The binder covers a stretch of beta strands and adjoining loops on a glyoxalase from Actinomycetes, a surface where hydrophobic side chains lie among polar and charged ones. It is a 92-residue minibinder that meets this surface mainly with its own strands.

Target sequence: MSLHFEVVITCFLRDDTPDTVLNAVRWHLGLIADRPAGLDADEHMCPMLLPDPDSRLPGGDVASLRRQSRDRAAGAEFGWGLLSRNYWLDDEMGELATILDLLAPHVEEPGYGGFFREEFDGKPTVLTFRNGTRGATN

Starting binder sequence: DEEDEEYEEDYEDEDGGIYIRRLTFKNKEGISGMFHFFIEDGEVNAVSIFVDDYLFKLDKEEIEELNKNPSKENLRKVAKELYKELVELLKQ

Co-folded model of the target and the binder:
């Protein structure tokens, strides 16, 4: 029986994030079908954030990237709200660093960026973004 | 709300220090809300909130207010109130 992980990535990307990065994220999420021009095919071989229709996570997988107001009072500042939740095989966990490296230079605020945990283990590894880089804390 | 659903899942390090608490809400219209509380050393460090695929985060002042009473009961109460507020905000 294959080992699976719940992988959650969440952050605001800055409003001025380059279209090349946004399209790479959209492609990974399955929001656009065609690989963006200039995206390195050896590093980004396939979309890694696609919702899995066979996911066993309660509530299923999620893929969302929306330009939205970051301020609940309306309208002051915009950013790109990113949420992905994925049910990955252990073999797929090697791709996490590639995804986080794509995002980290463009994350609006340092701090909590999600988590991953082994299915049925209950112990999360917290993902963080700081100073344009990523980290993990267990 | 008679048909509203809510439930709680905690992902917790046995040795303490770090855990994720997730609260999920769904109203009678089917609008889901999901709250992630990142808790470090007994204090809320961050709150990420997803309502109808929109992302919201609490600011520093809001986090400081939560940490005046970070009990499970108070966090649930605040999350439920905020979920209802955010659902109404999105209807505008």
């Amino acid at each position: 029986m294959s080992l699976h992980f719940e992988v959650v990535i969440t952050c605001f990307l800055r409003d001025d994030t380059p279209d090349t990065v946004l399209n790479a994220v959209r492609w990974h999420l399955g929001l656009i079908a065609d690989r963006p021009a200039g995206l390195d095919a050896d590093e980004h071989m396939c979309p890694m954030l696609l919702p899995d229709p066979d996911s066993r996570l309660p509530g299923g997988d999620v893929a969302s990237l929306r330009r939205q107001s970051r301020d609940r009072a309306a309208g002051a500042e915009f950013g790109w709200g990113l949420l992905s939740r994925n049910y990955w095989l252990d073999d797929e966990m090697g791709e996490l660093a590639t995804i986080l490296d794509l995002l980290a230079p463009h994350v609006e605020e340092p701090g909590y960026g999600g988590f991953f945990r082994e299915e049925f283990d209950g112990k999360p590894t917290v993902l963080t973004f700081r100073n344009g880089t990523r980290g993990a804390t267990n | 709300d008679e048909e509203d659903e809510e439930y709680e899942e905690d992902y917790e390090d046995e040795d303490g220090g770090i855990y994720i608490r997730r609260l999920t809400f769904k109203n009678k219209e089917g609008i889901s809300g999901m709250f992630h509380f990142f808790i470090e050393d007994g204090e809320v460090n961050a709150v990420s909130i997803f309502v109808d695929d929109y992302l919201f985060k609490l600011d520093k002042e809001e986090i400081e207010e939560l940490n005046k009473n970070p009990s499970k009961e108070n966090l649930r109460k605040v999350a439920k109130e905020l979920y209802k507020e955010l659902v109404e905000l999105l209807k505008q």

All structures and binding outcomes here are computational estimates, and none has been measured. Each variant is made from, and compared with, the best design so far, called the parent.

## Positions 54 and 89

True or false: Y54->I + L89->M changes predicted binding very little? False; it deteriorates, and the parent stays.

On binder strand 5, Y54 lies against target R66 and Q68, whereas isoleucine reaches only R66. On helix 2, methionine largely gives up the contact L89 makes with target R72, and binder L86 loses its contact there too. Reduced packing at either site could be responsible.

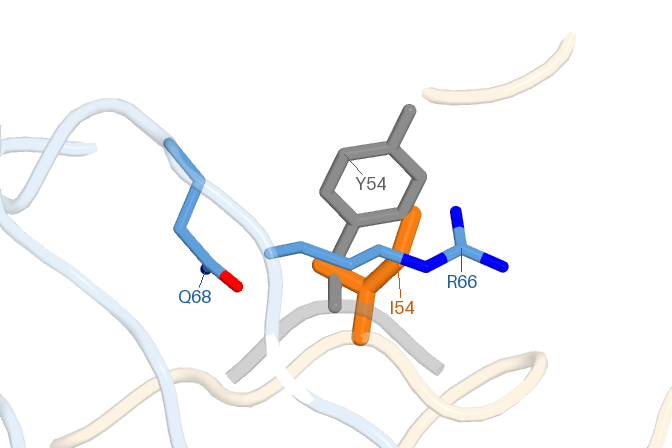
Y54->I beside target R66 and Q68, with the old side chain gray, the new one orange and target residues blue. Dashes in these pictures mark polar contacts in a single prediction; the text counts only contacts that most of the models share.

## Positions 54 and 55

Is the Y54->F + L55->M variant predicted to bind worse? Yes, worse, so it is set aside.

Both mutations are on strand 5. Phenylalanine keeps the tyrosine's packing against target R66 and Q68. Methionine keeps the leucine's contacts with target C11, F12 and G81 and its backbone hydrogen bond to Q68, and also reaches T10. These contacts do not explain the decline.

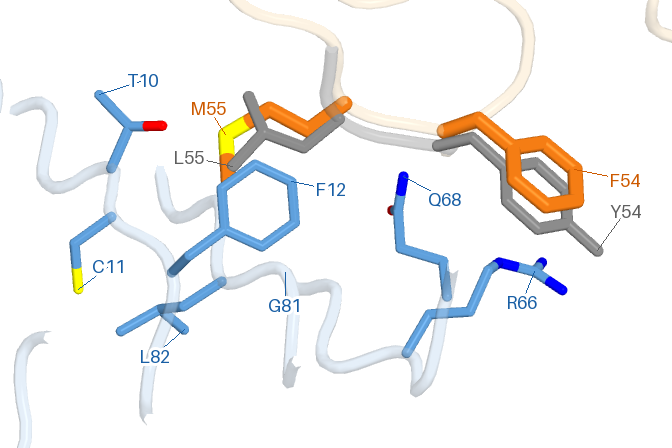
Y54->F + L55->M with target T10, C11, F12, R66, Q68 and G81.

## Position 57

How would K57->F change the binder's engagement with the target? It strengthens predicted engagement, and this variant becomes the parent.

The lysine on strand 5 only grazes target T10, C11, F12 and Y112, while phenylalanine settles against them all. An uncharged ring probably suits this partly aromatic patch better than a flexible, charged chain. Nearby, binder F50 shifts from target T10 to V62 and S64.

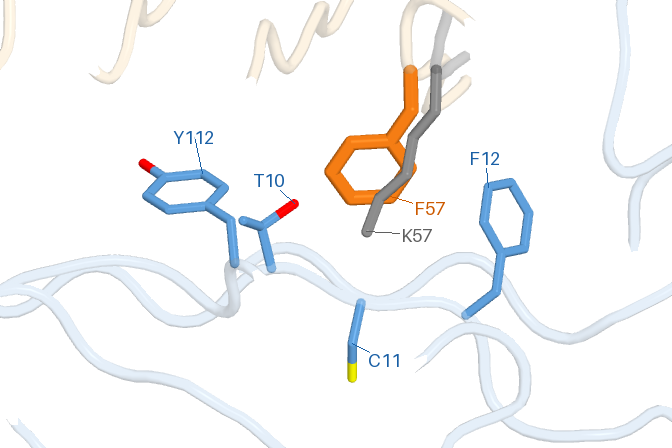
K57->F with target T10, C11, F12 and Y112.

## Position 58

Is it true that L58->Y makes little difference to predicted binding? No; it deteriorates sharply, and the parent keeps its leucine.

Either side chain at this loop position merely brushes target R72. Its neighbours change more: binder F56 comes away from target R72, and binder F57 from target T10 and C11. The larger tyrosine may disturb strand 5, at a cost that new hydrogen bonds elsewhere do not repay.

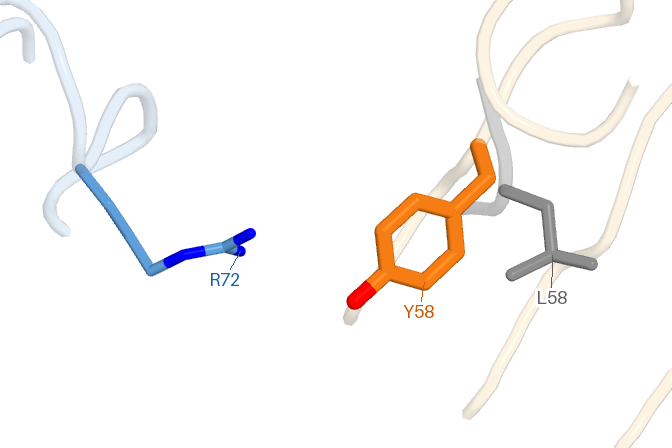
L58->Y with target R72.

## Positions 55 and 57

Should we expect L55->E + F57->S to bind worse? Yes, the prediction is far worse, and neither mutation is kept.

In the parent, these strand 5 residues together cover target T10, C11, F12, G81 and Y112. The variant cannot be placed reliably on the target, so its contacts are unknown. Trading two hydrophobic side chains for a charged one and a small polar one plausibly removes important packing.

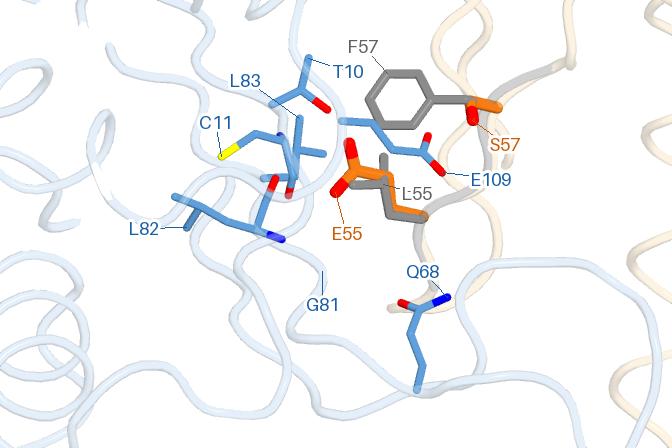
L55->E + F57->S laid onto the parent's pose, with target T10, C11, Q68, G81 and L83.

## Positions 36 and 50

What would H36->L + F50->V do to engagement? Modelled engagement stays about the same, and the parent is retained.

On strand 3, leucine keeps the histidine's contact with target F115 but not V8. On strand 4, valine keeps target L83 but loses V62 and S64. Gains elsewhere, including a hydrogen bond from binder N45 to target Y112, may offset these losses.

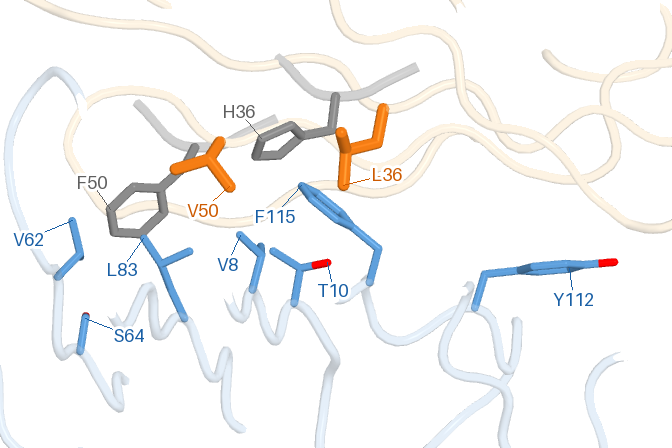
H36->L + F50->V with target V8, V62, S64, L83 and F115.

## Positions 53 and 54

True or false: D53->W + Y54->D leaves predicted binding close to the parent's? False; it falls a long way, and the variant is dropped.

Binder D53, in a loop, makes a salt bridge with target R66 and backbone hydrogen bonds to S64 and R66. Tryptophan loses these. Aspartate at binder position 54 forms its own bridge to target R66 and still touches Q68, but lacks the tyrosine's packing on R66. Moving the charge along apparently cannot replace the original arrangement.

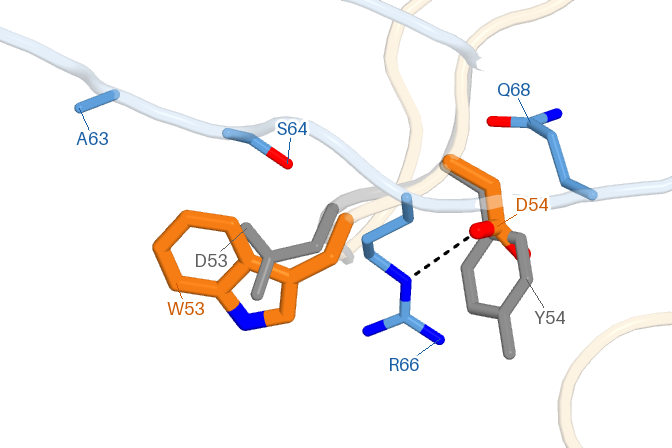
D53->W + Y54->D with target A63, S64, R66 and Q68.

## Position 22

Is the R22->Y variant expected to bind worse? Yes, worse, so arginine stays.

On strand 2, R22 forms a salt bridge with target E6 while sitting near the positive target residues R85 and R117. Tyrosine relieves that crowding of like charges but offers E6 only a hydrogen bond. In this parent, the charge pair may be worth more than the repulsion costs.

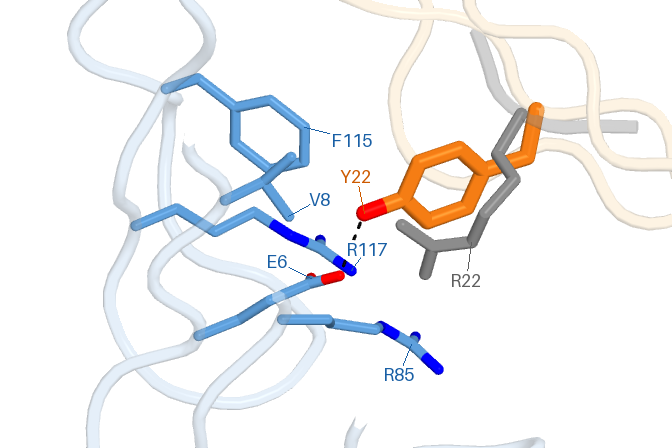
R22->Y with target E6, V8, R85, F115 and R117.

## Position 55

How would L55->V affect engagement? It leaves predicted engagement essentially unchanged, and the parent keeps leucine.

Valine preserves the backbone hydrogen bond from strand 5 to target Q68 and the contact with G81, while exchanging target C11 and F12 for L82. A smaller hydrophobic side chain seems acceptable with that backbone bond in place.

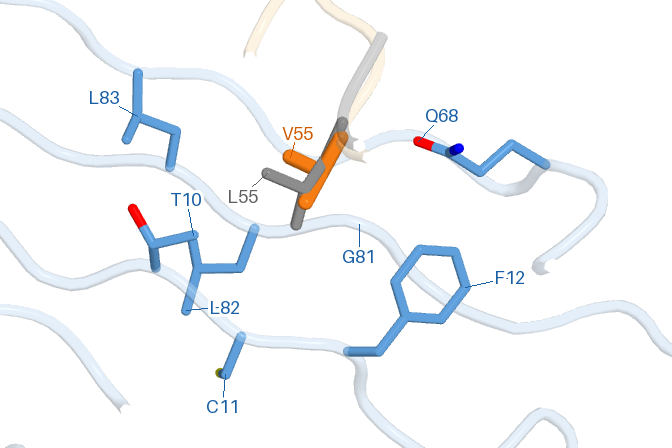
L55->V with target C11, F12, Q68, G81 and L82.

## Position 48

Is it true that S48->E hardly alters predicted binding? No; it weakens, and the mutation is discarded.

The serine on strand 4 scarcely reaches target T10 and Y112. Glutamate rests against T10 and hydrogen bonds to it, but binder F50 loses target V62 and S64, and binder D53 loses its backbone bond to target R66. The longer side chain may win its contact by displacing others.

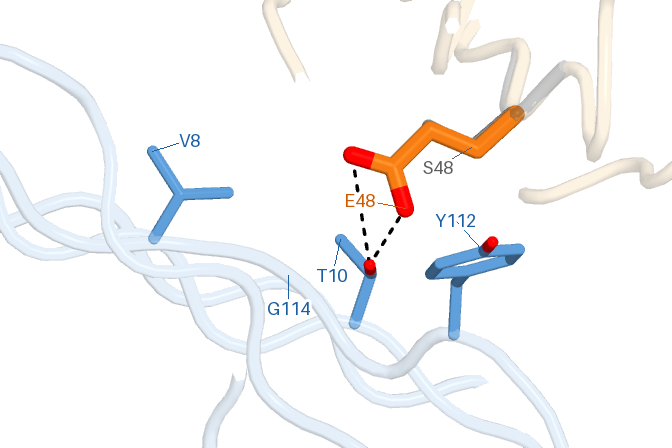
S48->E with target V8, T10, Y112 and G114.

## Position 50

Is the F50->Y variant going to bind worse? Yes, it is predicted to, and the parent stands.

The ring on strand 4 still meets target V62, S64 and L83, and its new hydroxyl hydrogen bonds to S64. However, binder F57 loses contact with target T10. A polar group beside valine and leucine may cost more in shed water than its hydrogen bond returns.

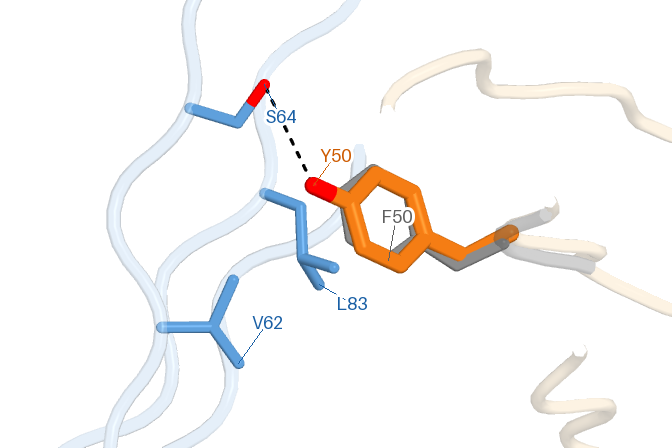
F50->Y with target V62, S64 and L83.

## Positions 38 and 46

How would F38->E + A46->Y change engagement? It greatly weakens predicted engagement, so neither mutation is carried forward.

Binder position 38 on strand 3 still touches target Y112 and V126, and position 46 on strand 4 still touches Y112. Binder L89 loses target R72, but the contacts otherwise explain little. A charge against a hydrophobic patch, or a bulky ring in an alanine's space, could each be costly.

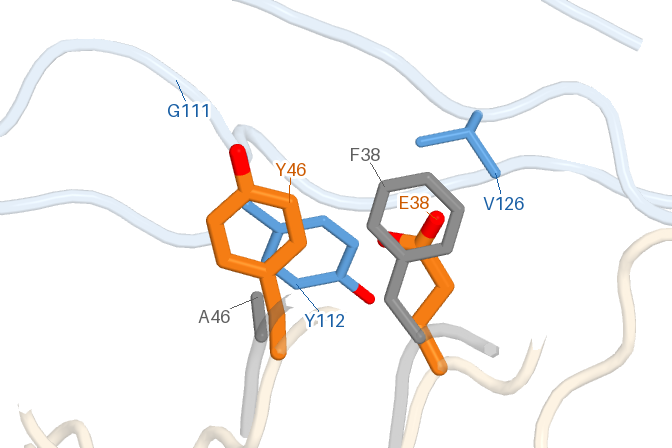
F38->E + A46->Y with target G111, Y112 and V126.

## Positions 38 and 50

True or false: F38->Y + F50->L changes predicted binding very little? False; it improves, and this variant becomes the parent.

Tyrosine on strand 3 keeps the contacts with target Y112 and V126, while leucine on strand 4 keeps target S64 and L83 but releases V62. Farther off, binder R22 leaves target E6 and the like-charged R117, bonding to the backbone of P58 and resting against R85. Binder D53 trades its salt bridge with target R66 for a hydrogen bond to S64. The gain may come from this wider resettling, and neither mutation can be credited alone.

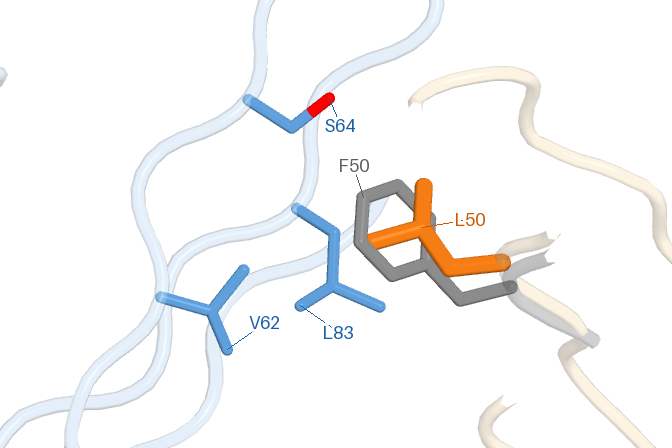
F50->L with target V62, S64 and L83.

## Positions 20 and 22

Is I20->N + R22->L predicted to bind worse? Yes, worse, and the parent is unchanged.

On strand 2, I20 lies against target F115, R117 and P124, with a backbone hydrogen bond to R117; asparagine retains only F115. Leucine at binder position 22 loses the arginine's bond to target P58 and most of its contact with R85. Both mutations thin this strand's contacts, which probably accounts for the decline.

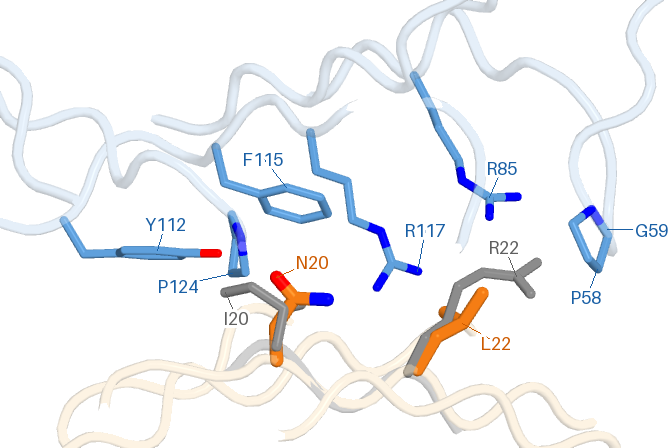
I20->N + R22->L with target P58, R85, F115, R117 and P124.

## Position 31

What would I31->V do to engagement? Computed engagement is about equal, and the parent keeps isoleucine.

Neither side chain at this strand 3 position makes lasting contact with the target, which fits the lack of effect from so conservative a change.

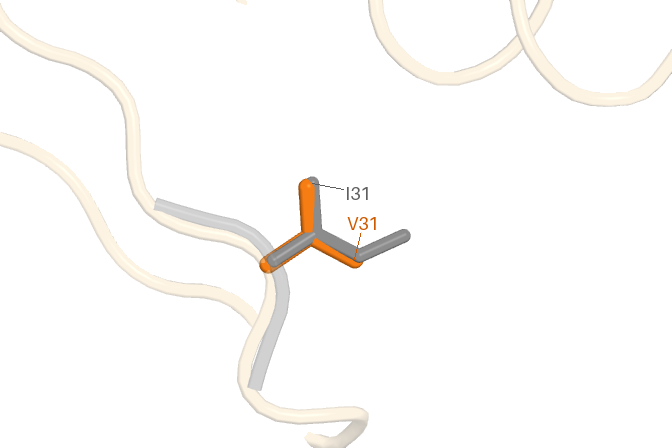
I31->V, with no target residue near enough to be drawn.

## Positions 9 and 34

True or false: E9->Q + M34->R has little effect on predicted binding? False; it deteriorates, and the variant is set aside.

Glutamine gives up the salt bridge between binder loop residue E9 and target R117. On strand 3, arginine exchanges the methionine's contact with target L83 for V62 and a hydrogen bond to the backbone of G59, but brings positive charge near target R85. Both mutations make the binder more positive beside target arginines, a likely disadvantage.

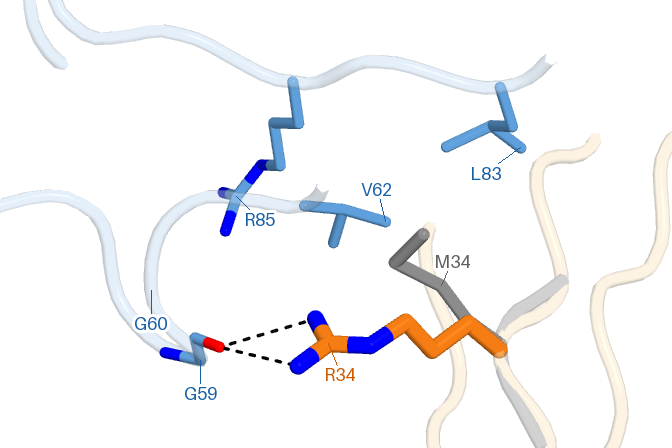
M34->R with target G59, V62, L83 and R85.

## Position 20

Is the I20->W variant expected to bind worse? Yes, far worse, so isoleucine stays.

Tryptophan on strand 2 still meets target F115, R117 and P124, but the backbone hydrogen bond to R117 disappears. Binder I18 also loses target T137 and N138, and binder R22 its bond to target P58. The large ring may push the strand out of position, despite new contacts made by binder Y11.

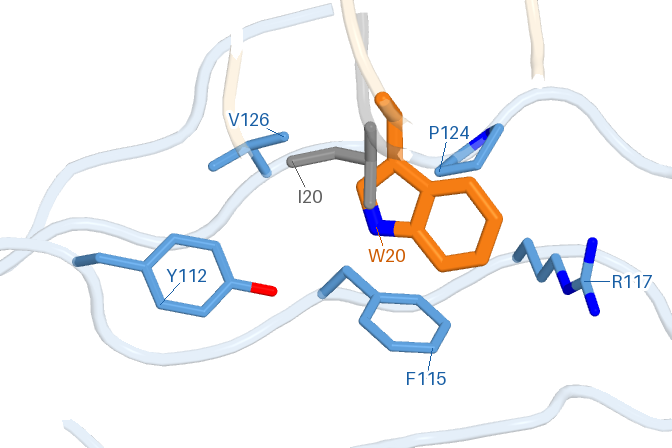
I20->W with the parent laid onto the new pose, beside target Y112, F115, R117, P124 and V126.

## What does this target want from a binder?

The best design carries F38->Y + F50->L + K57->F. It is predicted to bind far better than the starting binder, with a confidently modelled interface.

Final binder sequence: DEEDEEYEEDYEDEDGGIYIRRLTFKNKEGISGMFHFYIEDGEVNAVSILVDDYLFFLDKEEIEELNKNPSKENLRKVAKELYKELVELLKQ

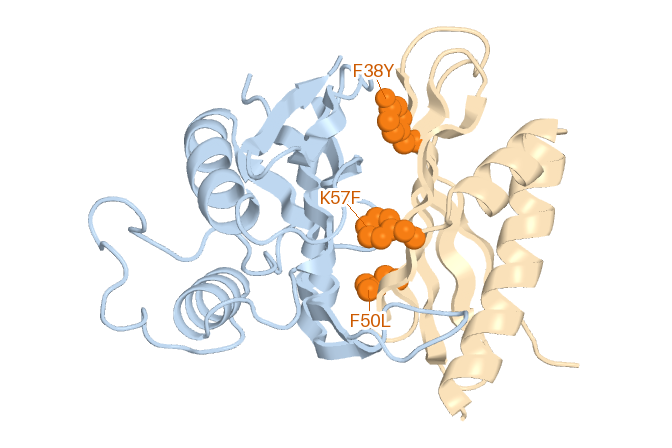
The final complex, with the target pale blue, the binder pale orange and side chains that differ from the start as orange spheres.

The predictions favor hydrophobic cover across the target's strands. The clearest case is phenylalanine at binder position 57, against target T10, C11, F12 and Y112. Beside it, position 55 accepts leucine or valine, with a backbone bond to target Q68. An aromatic residue at binder position 38 and a nonpolar one at 50 suit target Y112 and L83 respectively, with tyrosine and leucine the best pair tried.

Around this centre, the favored binder keeps I20 against target F115 and R117, R22 near target P58, and E9 paired with target R117. Binder D53 and Y54 hold target S64, R66 and Q68, while binder F56, E62, L86 and L89 surround target R72.

The predictions disfavor tryptophan at binder position 20, glutamate at 48 and tyrosine at 22, 50 or 58. Variants that put charge at binder positions 34, 38 or 55 also fare worse, though each carries a second mutation. A new hydrogen bond or a larger side chain seems to offer little when neighbouring contacts are lost in exchange.